Student: The target is a chemoreceptor zinc-binding protein from Pseudomonadota, or possibly one domain of it: MSAFFFQRINDHIQYLNRLQRALDKAEDFTCSTCHECKLGIWFDQEGKDEVTACGMDPQALAEPHTAFHDACFRALECRHAGDAAGERAAITEMYKHSNTLINLLMELDKAGQAKK

The starting design is a 93-residue minibinder: MEEEEKEEEEEELEEEMRKKFLSKIMAHRIIDLEWELDRLDDIIKELKKPTFKKGGSSEEIEELFEQLAEVAEELRKIIRELEEELEKMAELA

In silico complex, binder last:
Amino acid sequence: MSAFFFQRINDHIQYLNRLQRALDKAEDFTCSTCHECKLGIWFDQEGKDEVTACGMDPQALAEPHTAFHDACFRALECRHAGDAAGERAAITEMYKHSNTLINLLMELDKAGQAKK
Amino acid sequence: MEEEEKEEEEEELEEEMRKKFLSKIMAHRIIDLEWELDRLDDIIKELKKPTFKKGGSSEEIEELFEQLAEVAEELRKIIRELEEELEKMAELA
């Protein structure tokens, strides 16, 4: 499927939208680790080899992915502690790492198209 | 002949899928811009505080300017990404 990485981008954006909605409405949200989402499961099983085949260091993808999930946990921790400034900072980091991750997934999609 | 038409149809379907998700990616980048602008606003508020009257150090001022430089860099990156995506949208139109 040549649109595999765009599907992972969509999954990622939907997750972040759900988290942001929960934060806005003061609802409970259960964070996942970077190993529990579809991208993480793929990466742990097949993805390191596929990323390498596309010419990208697998760690370059793993770092922002892990940082994103860590920032999500920090945002919720700060919310529960009543630390509004910490929460805002964590949310900013969430979107920063998310944008980096999206860029890398788009690069992988382009690499897959070029090999066709 | 039918093989060429089939390949063209498959490429068109893939391109429509990317176009569908591209608008979601652009909306997401706009949200990222909003959060970087919120960070910028926080830095400006820190610079306006009377802390400079009561003992703001040159180190504290330098940290705020470094944070401003980081925000400017992030904004430029996001704007370039949006420009590229707008060009892709215009080519597909």
């Amino acid at each position: 499927m040549s649109a595999f990485f765009f599907q992972r981008i969509n999954d990622h954006i939907q997750y972040l939208n759900r988290l942001q909605r929960a934060l806005d409405k003061a609802e409970d949200f259960t964070c996942s680790t970077c190993h529990e989402c579809k991208l993480g499961i793929w990466f742990d099983q097949e993805g390191k080899d596929e990323v390498t085949a596309c010419g990208m260091d697998p760690q370059a993808l793993a770092e922002p992915h892990t940082a994103f999930h860590d920032a999500c946990f920090r945002a919720l921790e700060c919310r529960h502690a009543g630390d509004a400034a910490g929460e805002r900072a964590a949310i900013t980091e969430m979107y920063k790492h998310s944008n980096t991750l999206i860029n890398l997934l788009m690069e992988l999609d382009k690499a897959g198209q070029a090999k066709k | 002949m039918e093989e060429e038409e089939k390949e063209e149809e498959e490429e068109e379907l893939e391109e429509e899928m990317r176009k569908k998700f591209l608008s979601k990616i652009m909306a997401h980048r706009i949200i990222d811009l909003e959060w970087e602008l919120d960070r910028l606003d926080d830095i400006i508020k820190e610079l306006k505080k009377p802390t400079f009257k009561k003992g703001g150090s040159s180190e504290e001022i330098e940290e705020l300017f470094e944070q401003l430089a980081e925000v400017a860099e992030e904004l430029r990156k996001i704007i370039r990404e949006l420009e590229e995506e707008l060009e892709k949208m215009a080519e597909l139109a």

Where does it sit?

Tutor: Its first helix lies across a mostly helical target surface, where hydrophobic F6, I9, I13 and Y95 mix with polar N10, N99 and N103. Its third helix also makes contact. Every structure and effect on binding here is a computational prediction, not a measurement.

Student: Do the binder mutations R29Y, E74D and E85L compromise binding relative to the start?

Tutor: Yes, predicted binding suffers badly. Binder R29 originally hydrogen-bonds to target N99 and N103, while binder E74 rests against target K96 and binder E85 grazes target M106. The variant has no reliable placement, so its new contacts are unknown, and this design cannot separate the mutations.

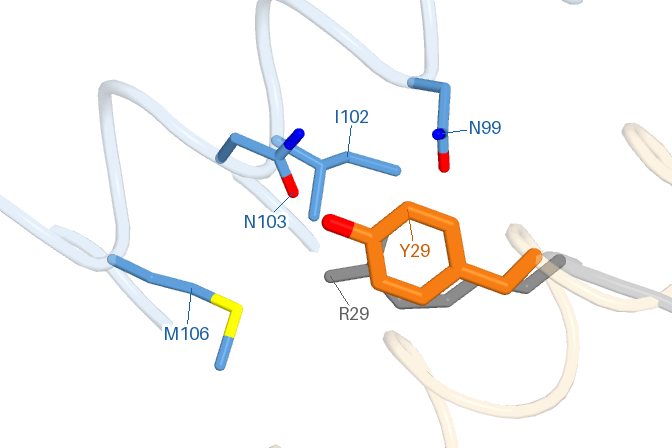
R29Y overlaid on the earlier pose near target N99, I102, N103 and M106, with the old side chain gray, the new orange and target residues blue. The close-ups each come from a single predicted structure, whose polar contacts are dashed; a bond that most other predictions lack is treated as absent in the text.

Student: Is K24Y likely to make the binder stickier?

Tutor: No, it is predicted to be far less sticky. The lysine hydrogen-bonds to target N10, and with tyrosine no dependable complex emerges. A flexible, positive side chain may suit this spot better.

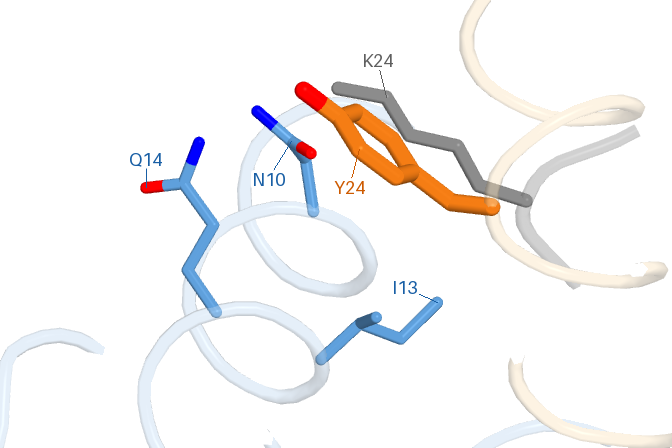
K24Y beside target N10, I13 and Q14.

Student: What happens to binding with R29Q, E74R and E81S?

Tutor: It is expected to drop sharply. This alters both binder residues that hydrogen-bond to target N99 and N103, and puts a positive charge near target K96. Either could matter, but the variant's position is too uncertain to tell.

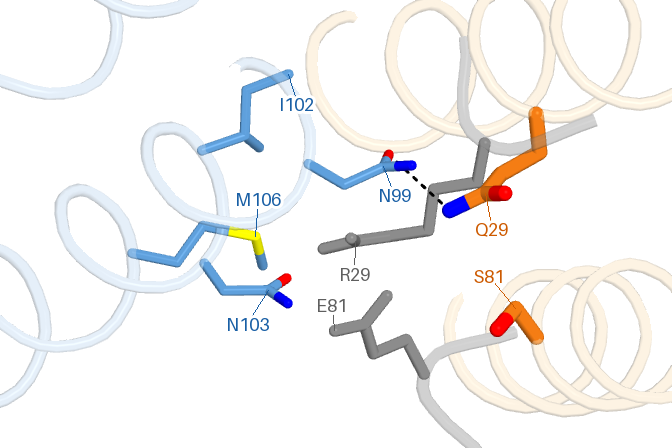
R29Q and E81S near target N99, I102, N103 and M106.

Student: Does R29H alone compromise binding?

Tutor: Yes, severely in the prediction, which cannot place the binder with confidence. Histidine is shorter and usually neutral, so it may be unable to reproduce arginine's bonds to target N99 and N103.

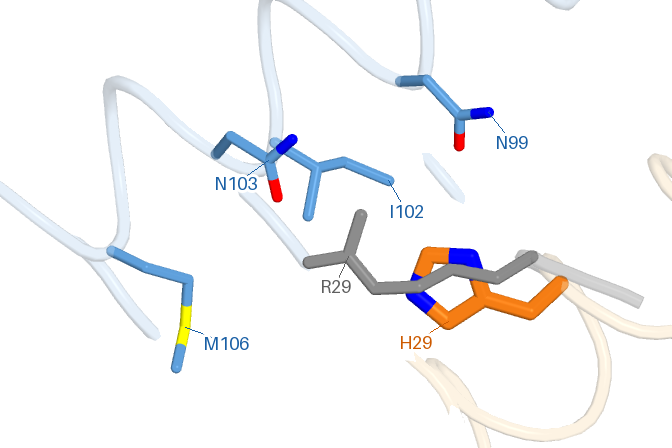
R29H beside target N99, I102, N103 and M106.

Student: Are I25V, R39D and L75K likely to make it stickier?

Tutor: No, modelled binding is far weaker, with no trustworthy pose. Binder I25 normally nestles against target F6, I9 and M106, binder R39 skims target T92, and binder L75 has no lasting target contact. Valine might underfill that hydrophobic patch, or lysine might disturb the binder's fold.

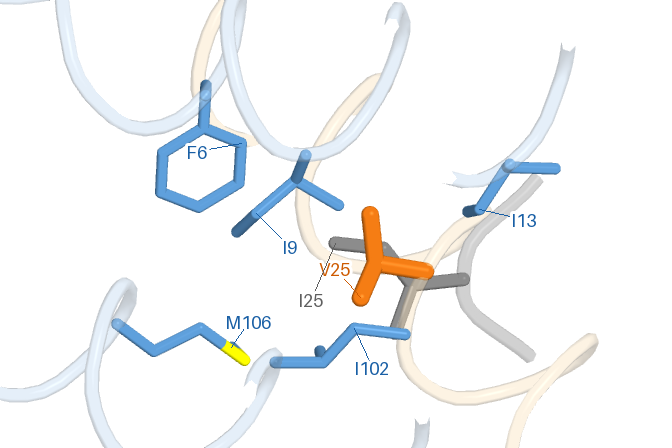
I25V overlaid on the earlier pose, among target F6, I9, I13, I102 and M106.

Student: What happens with R29Y by itself?

Tutor: Predicted binding falls steeply, and the placement is again unreliable, so this mutation needs no help from E74D or E85L to do damage. Like histidine, tyrosine may lack the flexible reach and charged tip that suit the target's asparagines.

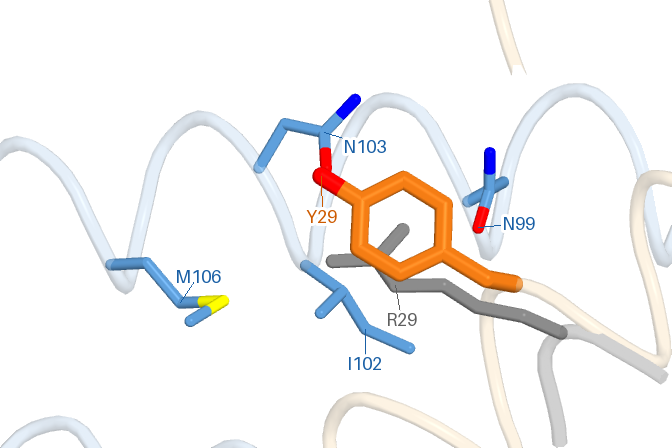
R29Y overlaid on the earlier pose, facing target N99, I102, N103 and M106.

Student: Do K24V, H28S and D38T compromise binding?

Tutor: Yes, the computed loss is large, and no clear arrangement remains. Binder H28 starts against target I13, L16, Y95 and I102 and hydrogen-bonds to target S98, a space serine probably cannot fill. But valine also cannot make lysine's bond to target N10, so blame is uncertain. Binder D38 only brushes target R88.

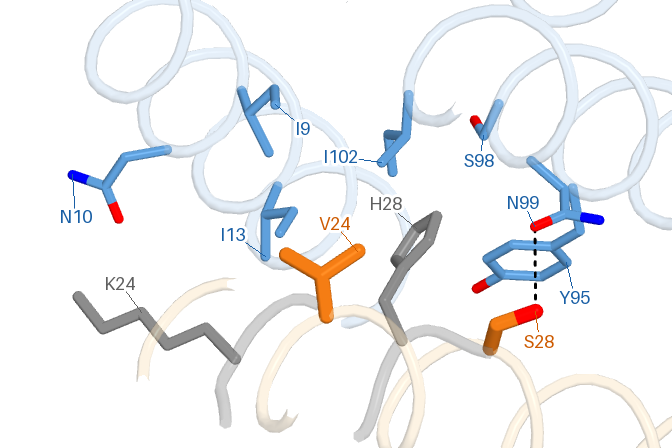
H28S and K24V near target N10, I13, Y95, S98 and I102.

Student: Would R18Q, R29N and E74K make it stickier?

Tutor: No, it is predicted to be much less sticky, with its position unresolved. Binder R18 lies against target F6 and Q113 and forms a salt bridge with target D109, which neutral glutamine cannot preserve. Shortening binder R29 or putting lysine beside target K96 may also contribute.

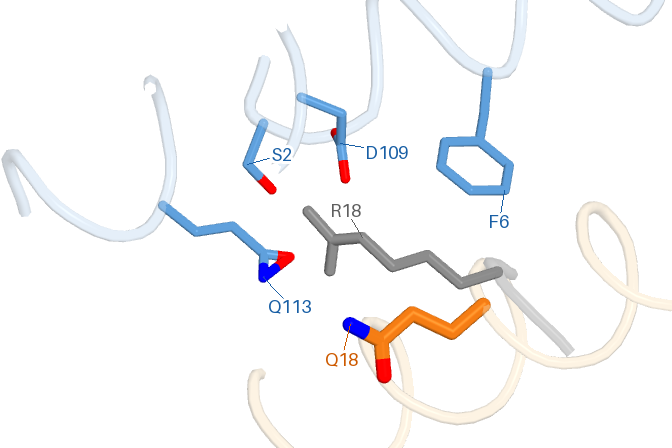
R18Q overlaid on the earlier pose, near target S2, F6, D109 and Q113.

Student: What happens to binding in the K88L variant?

Tutor: It is predicted to go up, and this design becomes the running best. The lysine only grazes target M106, and the leucine makes no persistent target contact. Elsewhere, binder E14 gains packing against target S2, but the contacts do not really explain the improvement.

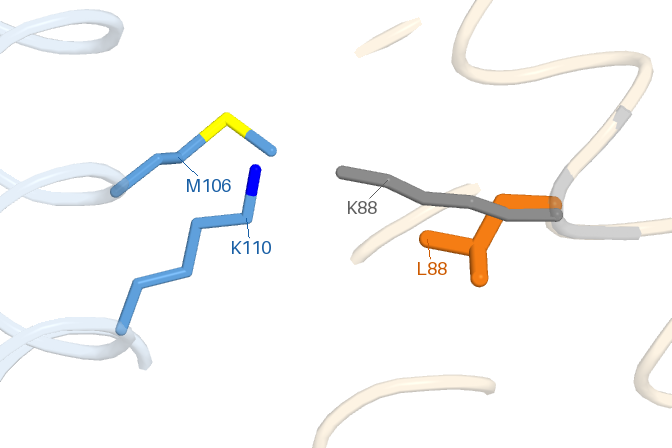
K88L near target M106 and K110.

Student: With K88L carried forward, do E10Y, R18Y and D42E compromise binding?

Tutor: Yes, predicted binding is far poorer, without a credible pose. Tyrosine cannot keep binder R18's salt bridge to target D109, and glutamate's extra length might upset binder D42's bridge to target R88. Binder E10 has no stable target contact to lose. None of the mutations is isolated here.

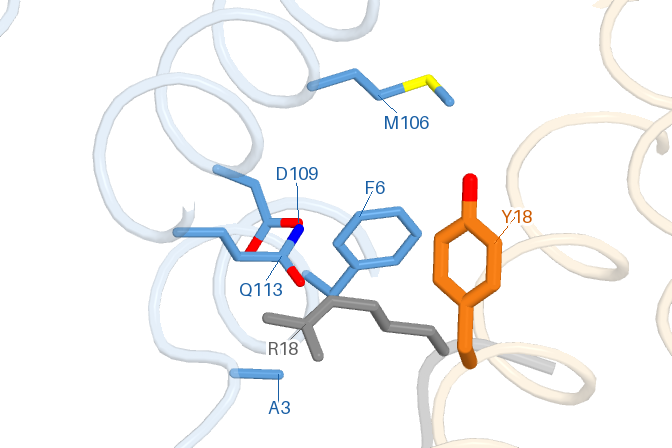
R18Y overlaid on the earlier pose, near target A3, F6, M106, D109 and Q113.

Student: Is E70Y likely to make the binder stickier?

Tutor: No, it is expected to be less sticky. The glutamate has no regular target partner, whereas the tyrosine touches and hydrogen-bonds to target K96, and binder R39 gains a salt bridge to target E93. Those gains leave the decline unexplained: added contacts do not guarantee a better design.

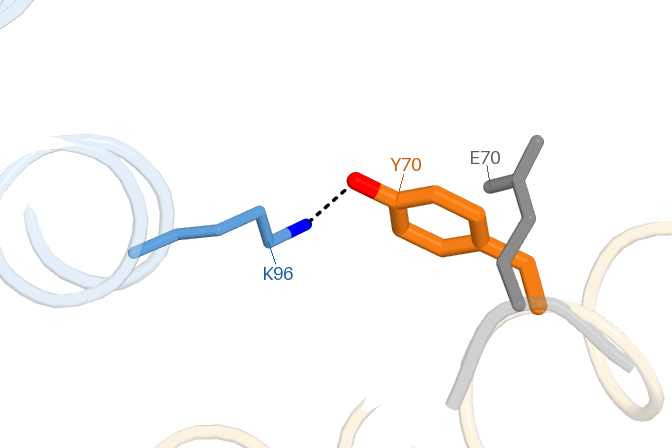
E70Y beside target K96.

Student: What happens with F21I, W35Y and E36F?

Tutor: Predicted binding rises greatly, and all three join K88L in the running best. Isoleucine keeps binder F21's contacts with target F6, Q7 and N10. Binder Y35 gives up tryptophan's contact with target R88 but stays against target I91, T92 and Y95, adding hydrogen bonds to that threonine, including its backbone. Where binder E36 hardly reaches the target, phenylalanine lies against target Y95 and K96.

Student: Why might that chemistry help?

Tutor: Phenylalanine can cover an aromatic ring and a lysine's hydrocarbon stem, while tyrosine combines packing with polar bonding. Both are plausible, though no single mutation can take the credit. Binder K24 also loses its bond to target N10, so that bond appears dispensable here.

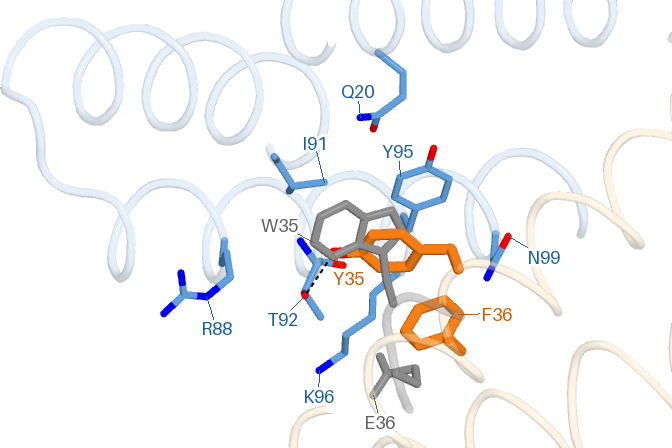
W35Y and E36F near target R88, I91, T92, Y95 and K96.

Student: Does E10Y alone compromise binding relative to the running best?

Tutor: No, predicted binding about matches it, and the mutation is not kept. Neither side chain holds on to the target, which may explain the tolerance.

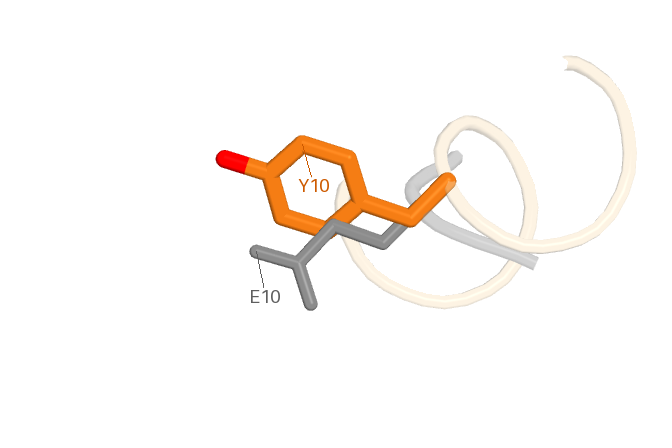
E10Y, with no target residue close enough to draw.

Student: Is R18N likely to make it stickier?

Tutor: No, modelled binding weakens. Asparagine still touches target F6, but loses arginine's contacts with target A3 and Q113 and its salt bridge to target D109. Length and positive charge both seem useful, consistent with the designs containing R18Q and R18Y.

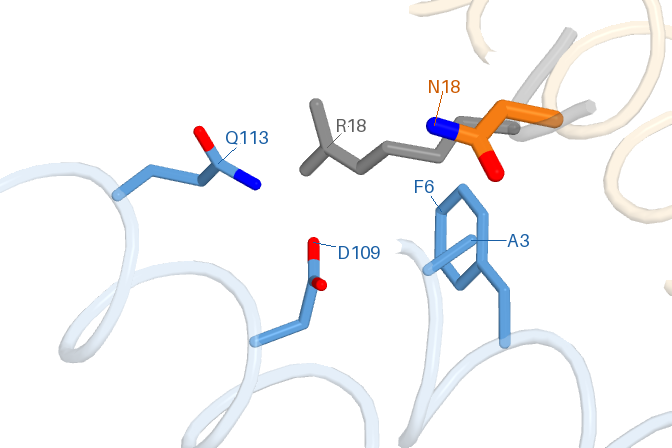
R18N near target A3, F6, D109 and Q113.

Student: What happens with K6I, D32E and E81S?

Tutor: Binding is predicted to go up, so all three enter the running best. Binder E32 keeps aspartate's hydrogen bond to target N99. Binder S81 hydrogen-bonds to target N103, where the glutamate by this stage only packs. Binder position 6 has no consistent target contact either way. The serine's bond may help, but its effect is not isolated.

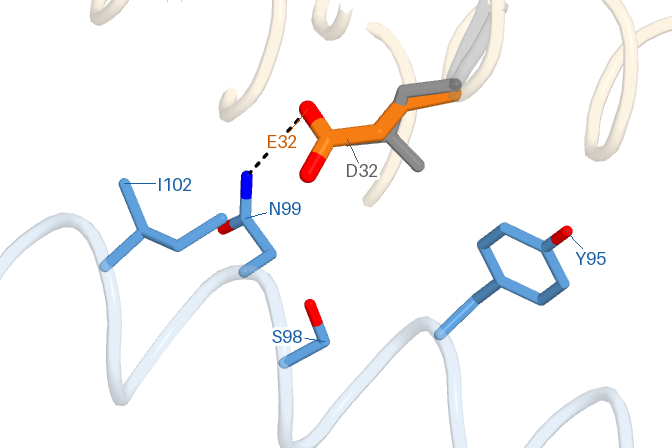
D32E near target Y95, S98, N99 and I102.

Student: Do E14F, K24E and H28I compromise binding?

Tutor: Yes, heavily in the prediction. Binder F14 lies against target S2 and A3 but lacks glutamate's hydrogen bond to that alanine's backbone. Binder position 24 reverses charge while still only skimming target N10 and I13. Binder I28 keeps contact with target I13 and adds target L16. Lost polar bonding or the charge reversal might outweigh the added packing, but the contacts do not settle it.

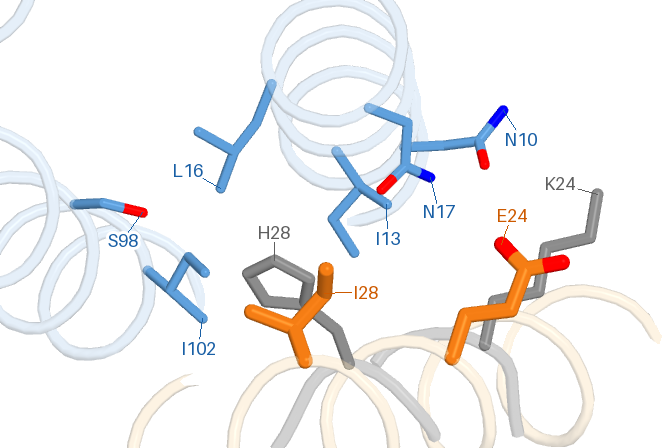
H28I and K24E near target N10, I13, L16, N17, S98 and I102.

Student: Which design is best overall?

Tutor: The one carrying K6I, F21I, D32E, W35Y, E36F, E81S and K88L, with a confidently modelled interface and far better predicted binding than the start: MEEEEIEEEEEELEEEMRKKILSKIMAHRIIELEYFLDRLDDIIKELKKPTFKKGGSSEEIEELFEQLAEVAEELRKIIRSLEEELELMAELA

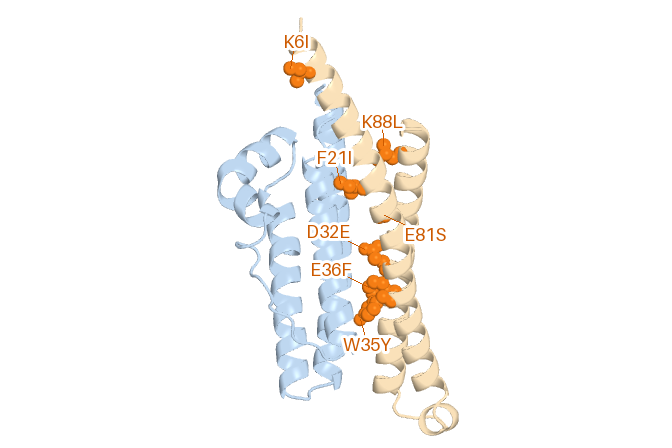
The final complex, with the target pale blue, the binder pale orange and side chains that differ from the start as orange spheres.

Student: So what does this target want from a binder?

Tutor: The predictions favor arginine at binder position 18, bridging to target D109, and at binder position 29, bonding to target N103. Hydrophobic binder I21, L22 and I25 cover the patch around target F6 and I9, binder H28 meets target I13, and aromatic binder Y35 and F36 cover the area around target Y95. Polar binder E32 and S81 pair with target N99 and N103, though these gains, like the aromatic ones, come from grouped mutations. Leucine at binder position 88 is favored for unclear reasons.

The predictions argue against replacing either arginine or putting tyrosine at binder positions 24 or 70. More tentatively, they discourage shrinking binder I25 or replacing binder E14 or H28.